The binder covered a β-sheet face and the adjoining loops of a Retron Se72 family effector protein from Betaproteobacteria. Exposed tyrosines and phenylalanines made up much of this surface, with lysines, arginines and aspartates around them. The binder was a nanobody that reached the site with all three CDR loops and part of its framework.

Target sequence: MAEVLTGRSVGVIRCYYPLKGYGFIRRLKGKDVFFYRSDASGEEMLFDGAQVSFILQEENKGPRAFEIERIG

Starting nanobody: QVQLQESGGGLVQPGGSLRLSCAASGRLSSDFDMSWFRQAPGKEREFVAVARWIDGSIFYADSVQGRFTVSRDDAKNTVYLQMNSLKPEDTAVYYCAIDLRLTSSSSESYWGQGTQVTVSA

Structure prediction before any mutation:
Amino acid sequence: MAEVLTGRSVGVIRCYYPLKGYGFIRRLKGKDVFFYRSDASGEEMLFDGAQVSFILQEENKGPRAFEIERIG
Amino acid sequence: QVQLQESGGGLVQPGGSLRLSCAASGRLSSDFDMSWFRQAPGKEREFVAVARWIDGSIFYADSVQGRFTVSRDDAKNTVYLQMNSLKPEDTAVYYCAIDLRLTSSSSESYWGQGTQVTVSA
């Protein structure tokens, strides 16, 4: 999988709320992953269905995505 | 079409606890997120926590992690924010918000009126 080779996870943007500055990414296994707008390379890729790669951080706060980039 | 009513705010000493409630009324879908924000005087509104209703995913801001807990009562369409180990820096008006996803490209957003939390010696 691409995640194993790069240390990055993959998923699909499910929602993004521009006025609140956050959204969620759906992954293959596990709960949806929270992200802040500031951790994405651009707002134009933050639409439902966009395939992305990201650094997954799992903490007591909940799972969070960093360095979010569009795939393809 | 959706109204949110926050309650449970008040005056508390540092180290104390409060439990905020946010009751939703109106038409709700199954694909929505409920969140808490707060705004101190003269500051921008800041994110506190969010609960994703469809899968139960929860996320907390760094400043409240470990001290605040989100829970919900589906029968009452109510979300709660349990606030423990309160600090003067937590003083703010706390707002509940809901984002309803209508289609893959549209959503509706609603805010409550806010409830005041004051943490003072």

Residues are numbered sequentially along each chain, not by an antibody scheme. All structures and rankings here came from computation, and no affinity was measured.

## Variant 1: positions 57 and 100

The first variant changed S to T at position 57 in CDR2 and L to Q at position 100 in CDR3. S57 lay against target K31 and hydrogen-bonded to the backbone of target D32, while L100 had no consistent partner.

The variant ranked better than the start, and both substitutions were carried forward. T57 kept the hydrogen bond and now rested on target F24 and P63, while Q100 stayed unengaged. Threonine's extra methyl group plausibly improved the packing, although neither substitution was tested alone.

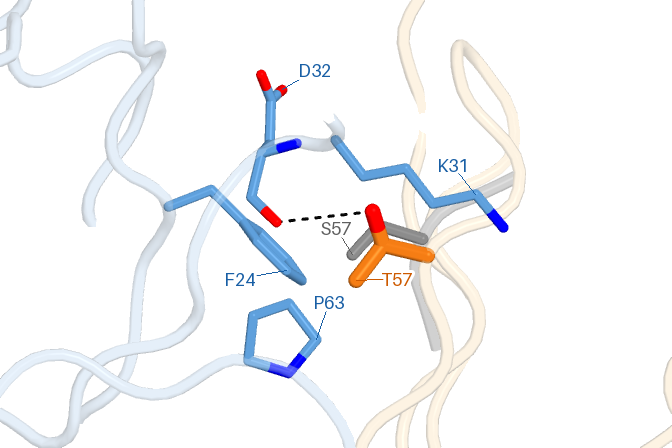
S to T at position 57, with the old side chain in gray, the new one in orange, and target F24, K31, D32 and P63 in blue. Here and below, any dashes link polar atoms that lie close in one sampled model; the description keeps to bonds found in a majority of the models.

## Variant 2: position 101

In CDR3, the substitution was R to K at position 101. The arginine formed a salt bridge with target D48 and a hydrogen bond to the backbone of target R14, close to that residue's positive charge.

Predicted affinity was essentially unchanged, so R101 stayed. Lysine reproduced both interactions, suggesting that either long, positive side chain could serve.

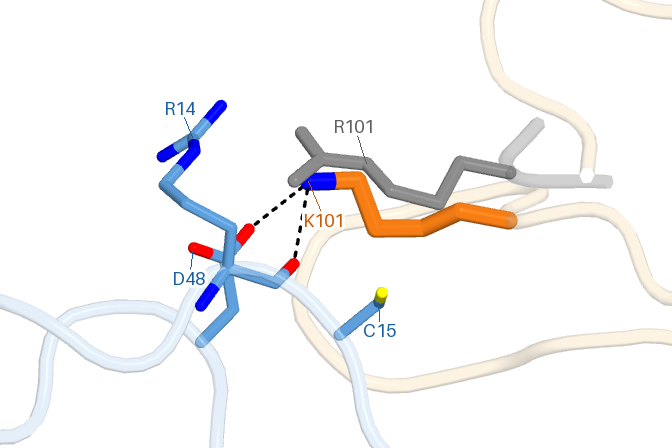
R to K at position 101, beside target R14, C15 and D48.

## Variant 3: positions 57 and 101

This variant combined T to I at position 57 with R to H at position 101. T57 had bonded to the target's D32 backbone, and R101 to its R14 backbone and D48 side chain.

It ranked far worse than the best design so far. I57 touched target K31 and P63, and H101 touched target C15, but the polar bonds at both positions were gone, as was one from binder S109 to target K20. Isoleucine lacks a hydroxyl and histidine is short and mostly uncharged, so either could have contributed.

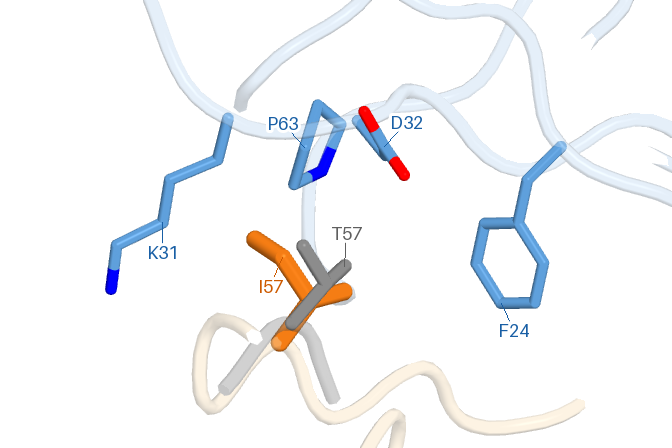
T to I at position 57, with target F24, K31, D32 and P63.

## Variant 4: positions 55 and 99

Two aspartates became aromatic: D to Y at position 55 in CDR2 and D to W at position 99 in CDR3. D55 hydrogen-bonded to the backbone of target D32, while D99 lay against target Y17 and formed a salt bridge with target K20.

Predicted affinity was much lower, and the nanobody could not be placed reliably on the target. Losing those polar interactions, adding bulk, or both may have disrupted the fit.

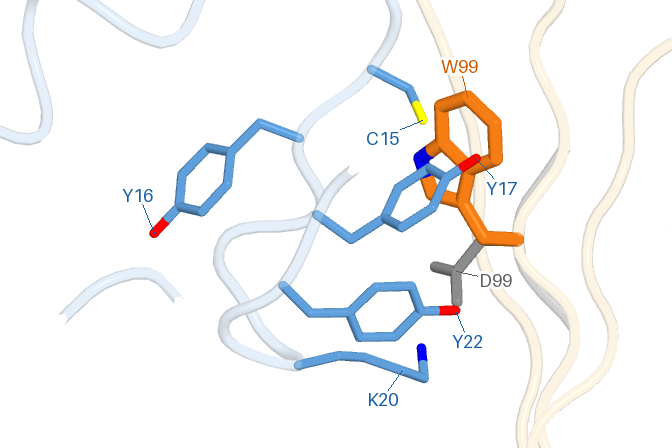
D to W at position 99, overlaid on the earlier design's pose near target Y17, K20 and Y22.

## Variant 5: position 35

The next substitution was S to W at position 35 in CDR1, where serine only grazed target K20 and Y22.

It was predicted to impair binding severely, and no dependable binding arrangement emerged. The serine probably occupied a space too tight for an indole ring. A residue with little contact does not necessarily have room to grow.

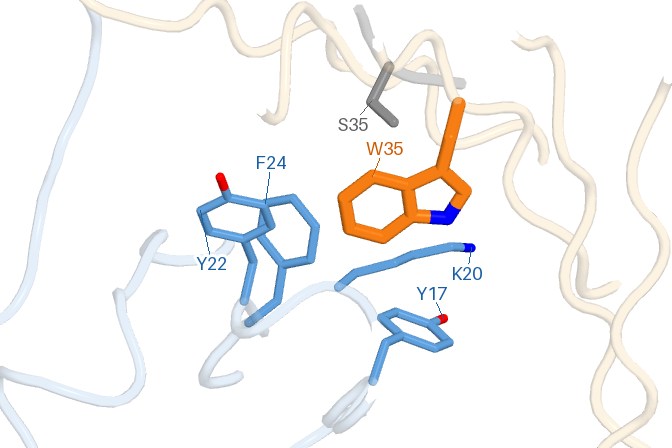
S to W at position 35, with target Y17, K20, Y22 and F24.

## Variant 6: position 99

Changing D to E at position 99 lengthened the acidic side chain that touched target Y17 and paired with target K20.

The variant ranked worse. E99 preserved those contacts, but binder D33 left target Y17 and hydrogen-bonded to target Y22 instead. The added methylene apparently disturbed the local arrangement, implying that length mattered here even with the charge conserved.

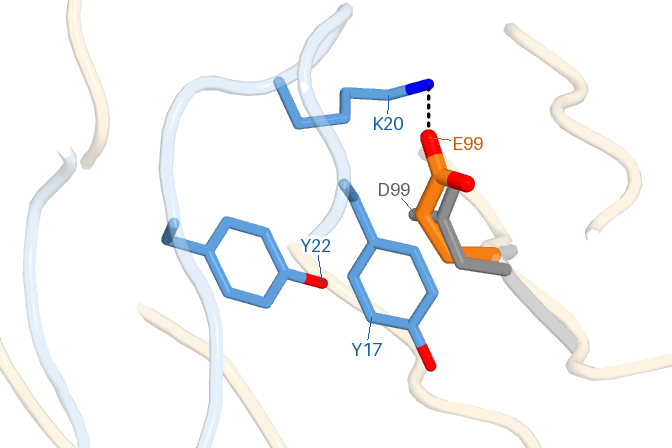
D to E at position 99, near target Y17, K20 and Y22.

## Variant 7: position 59

In CDR2, F to Y at position 59 added a hydroxyl to a ring nestled among target F34, Y36 and the stretch from K61 to R64.

The ranking hardly moved, and F59 was retained. Tyrosine kept the packing and added a hydrogen bond to target R64. That bond may only have repaid the cost of taking the polar groups out of water.

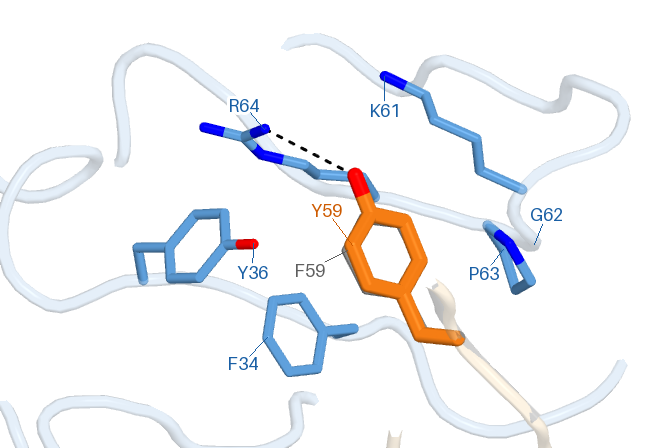
F to Y at position 59, among target F34, Y36 and K61 to R64.

## Variant 8: positions 33, 101 and 107

Three substitutions came together: D to A at position 33 in CDR1, and R to P at position 101 and S to P at position 107 in CDR3. D33 hydrogen-bonded to target Y17 and touched target F24, R101 engaged target R14 and D48, and S107 brushed target Y17.

The combination ranked far worse. P107 settled against target Y17, but A33 and P101 made only faint contact. The lost polar bonds were a likely cause, and the prolines may also have distorted CDR3.

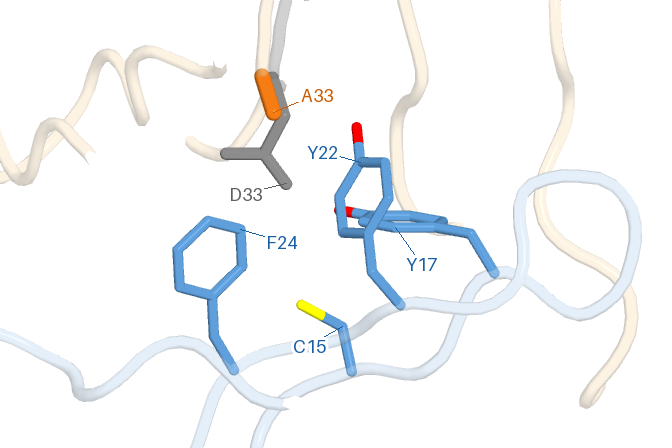
D to A at position 33, with target C15, Y17, Y22 and F24.

## Variant 9: positions 56 and 110

This variant carried G to N at position 56 in CDR2 and Y to E at position 110 in CDR3. The old residues just reached target K31 and K20, respectively.

Predicted affinity stayed about level, and neither substitution was kept. The backbone of N56 hydrogen-bonded to target K31, while E110 found no lasting partner. The two effects may have been small or may have cancelled.

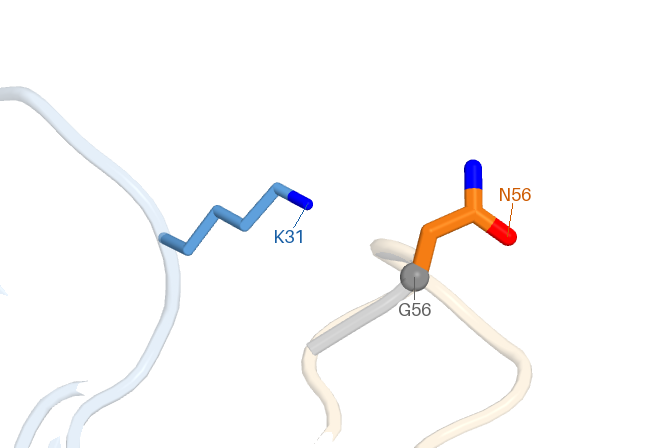
G to N at position 56, beside target K31.

## Variant 10: positions 33 and 57

Here D to Q at position 33 accompanied T to D at position 57. Both old residues touched target F24, with D33 bonding to target Y17 and T57 to the target's D32 backbone.

The pair was predicted to impair binding greatly. Q33 still bonded to target Y17, and D57 gained a salt bridge with target K31. However, binder positions 33, 50 and 57 all lost target F24, and positions 55 and 57 lost their bonds to the D32 backbone. An exposed salt bridge seemed a poor exchange for that close fit.

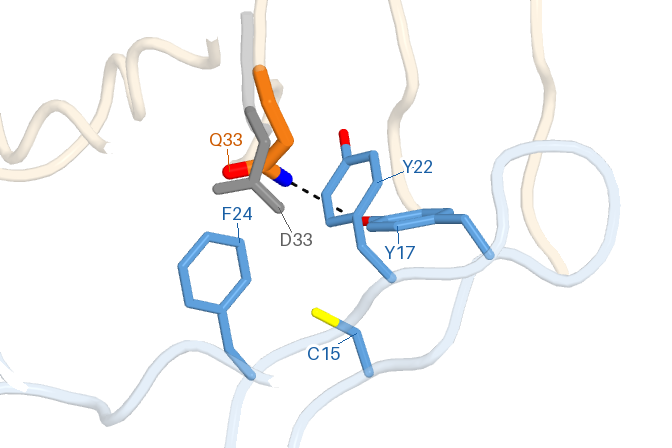
D to Q at position 33, with target C15, Y17, Y22 and F24.

## Variant 11: positions 35 and 104

Two serines were replaced, S to N at position 35 and S to T at position 104 in CDR3. The first lightly touched target K20 and Y22, and the second target D48.

Predicted affinity was far lower. N35 hydrogen-bonded to target K20 and Y22, and T104 remained marginal. Nearby, binder D33, F37 and A97 lost their packing against target Y17, Y22 and K20, respectively. Together with variant 5, this suggested crowding at position 35, though a role for T104 could not be excluded.

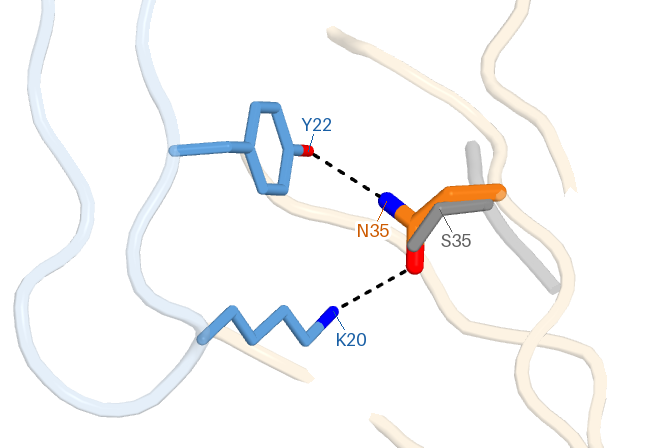
S to N at position 35, next to target K20 and Y22.

## Variant 12: position 110

The substitution Y to K at position 110 replaced a tyrosine that skimmed target K20.

This variant ranked better and became the best design so far. K110 made no persistent contact with the target, so the contacts did not explain the gain.

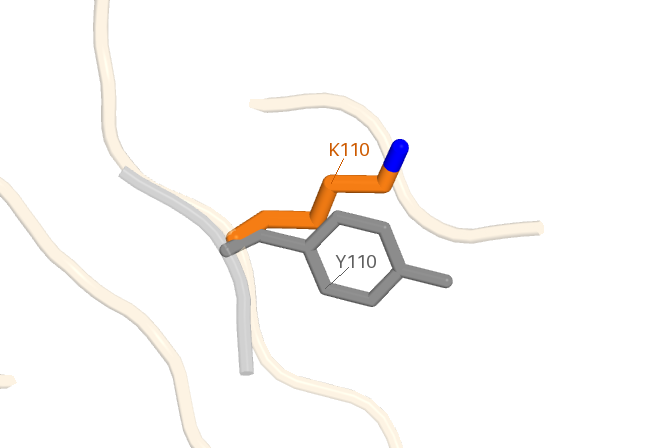
Y to K at position 110, with no target residue near enough to be drawn.

## Variant 13: position 56

Changing G to L at position 56 put a branched side chain where glycine had only slight contact with target K31.

Predicted affinity was lower, and glycine stayed. L56 touched K31 just as lightly, leaving no clear explanation in the contacts. The loop may have needed a backbone conformation that glycine and asparagine adopt more easily than leucine.

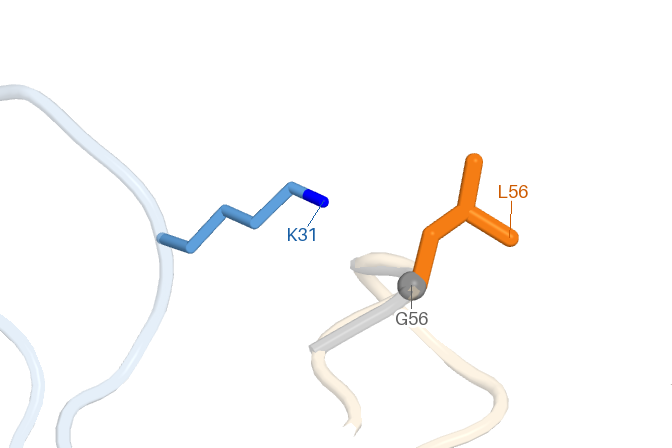
G to L at position 56, beside target K31.

## Variant 14: positions 33, 50 and 101

This variant joined D to N at position 33, V to I at position 50 in CDR2, and R to K at position 101. D33 contacted target Y17 and F24, V50 sat on target Y22, F24 and F34, and R101 linked target R14 and D48.

The set was predicted to improve binding, and all three substitutions were carried forward. N33 hydrogen-bonded to target Y22 in place of Y17 and still touched F24. I50 covered the same rings as valine, and K101 kept arginine's bonds. Binder D99 and the G56 backbone gained hydrogen bonds to target Y22 and K31, respectively, although some packing elsewhere was lost.

Since K101 alone had been neutral earlier, the gain more likely came from fuller packing by I50, the uncharged amide of N33, or both.

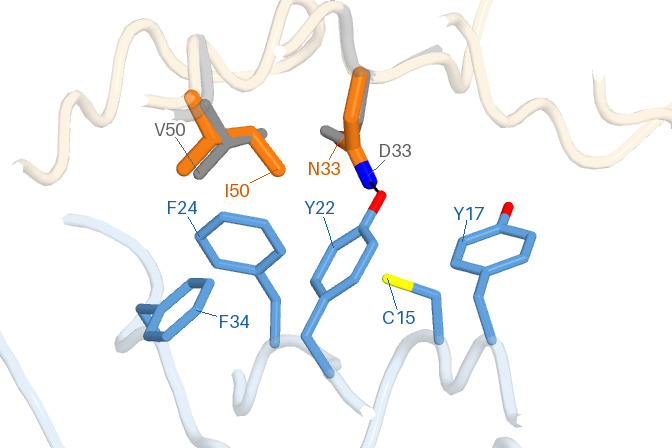
D to N at position 33 and V to I at position 50, with target Y17, Y22, F24 and F34.

## Variant 15: positions 57 and 58

Neighbors in CDR2 traded identities, T to I at position 57 and I to T at position 58. T57 touched target F24 and P63 and bonded to the D32 backbone, while I58 skirted target K61 to P63.

The result ranked far worse than the best design so far. T58 remained peripheral, and I57 contacted target F24, K31 and P63 without the hydrogen bond. Binder G56 also lost its bond to K31. As in variant 3, the missing hydroxyl at position 57 was a likely cause, though it was not isolated.

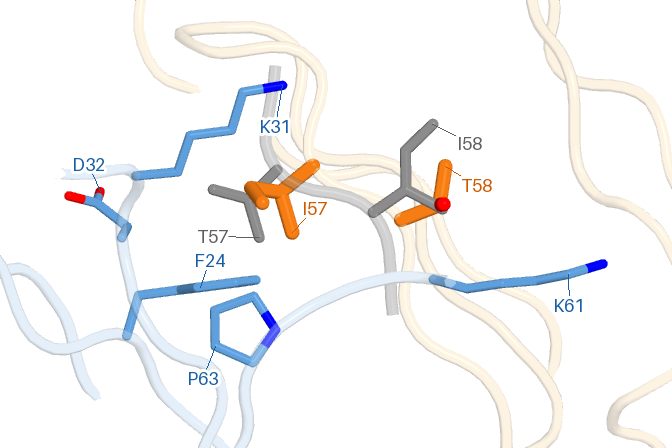
T to I at position 57 and I to T at position 58, with target F24, K31, D32, K61 and P63.

## Variant 16: positions 52, 55 and 59

CDR2 received R to G at position 52, D to T at position 55 and F to I at position 59. R52 lay on target F24 and formed a salt bridge with target D32, whose backbone bonded to binder D55. F59 fitted among target F34, Y36 and K61 to R64.

Predicted affinity was sharply lower, and the modelled complex was too uncertain to interpret. Several supports had probably been removed at once, and their contributions could not be separated.

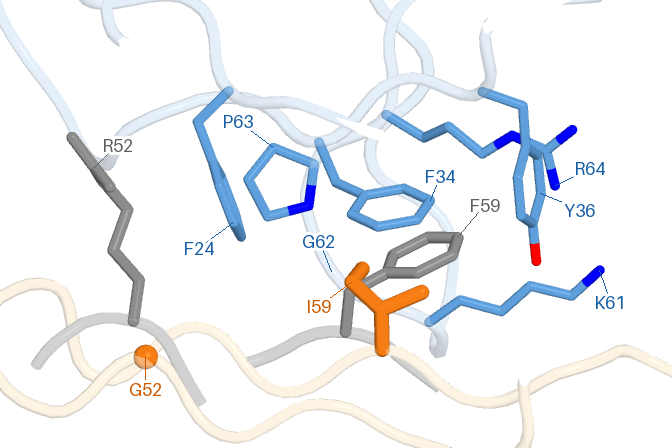
F to I at position 59 and R to G at position 52, with target F24, F34, Y36 and K61 to R64.

## Variant 17: positions 29 and 33

In CDR1, S to F at position 29 was paired with N to I at position 33. S29 had no regular target contact, whereas N33 bonded to target Y22 and touched target F24.

This variant ranked far worse, with no trustworthy placement on the target. Isoleucine's side chain cannot hydrogen-bond, which may explain the loss, though F29 could also have altered the loop.

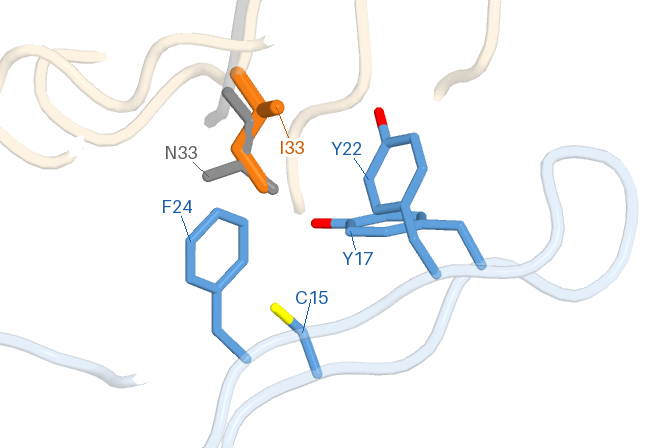
N to I at position 33, with target C15, Y17, Y22 and F24.

## The resulting design

Variant 14 was the best overall and ranked far better than the start. It carried N33, I50, T57, Q100, K101 and K110, and its interface was predicted with confidence.

Final nanobody: QVQLQESGGGLVQPGGSLRLSCAASGRLSSDFNMSWFRQAPGKEREFVAIARWIDGTIFYADSVQGRFTVSRDDAKNTVYLQMNSLKPEDTAVYYCAIDQKLTSSSSESKWGQGTQVTVSA

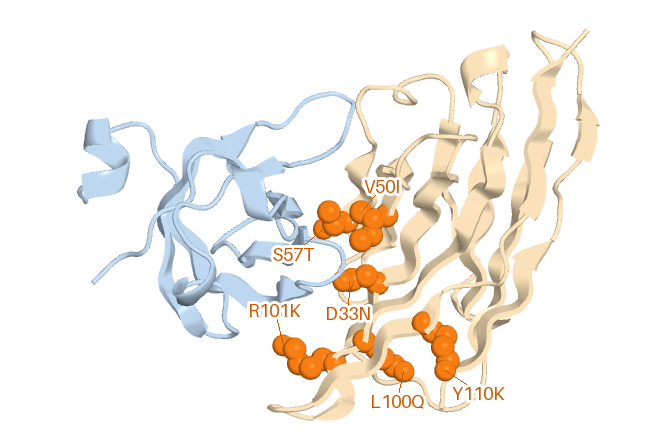
The whole final complex, with the target in pale blue, the binder in pale orange and the side chains that differ from the start as orange spheres.

The predictions favored a binder that covered the target's aromatic face and made well-placed polar bonds around it. The packing came from an aliphatic residue at position 50, over target Y22, F24 and F34, and from F or Y at position 59, against target F34, Y36 and the adjacent loop. Binder F37, F47, Y60, D62, Q65 and W111 added framework contacts but were never varied.

Among the polar positions, the favored binder had N33 bonding to target Y22, a short acidic D99 pairing with target K20, and K or R at position 101 reaching target D48. Binder R52, D55 and T57 together held target D32, with threonine supplying both packing and a hydroxyl. Lysine was also preferred at position 110, for no evident structural reason.

The predictions argued against enlarging binder S35 or D99, placing leucine at position 56, and combinations that traded the polar bonds at positions 33, 57 or 101 for nonpolar contact. They did not reward a new hydrogen bond or salt bridge when it came with a broad loss of the existing fit.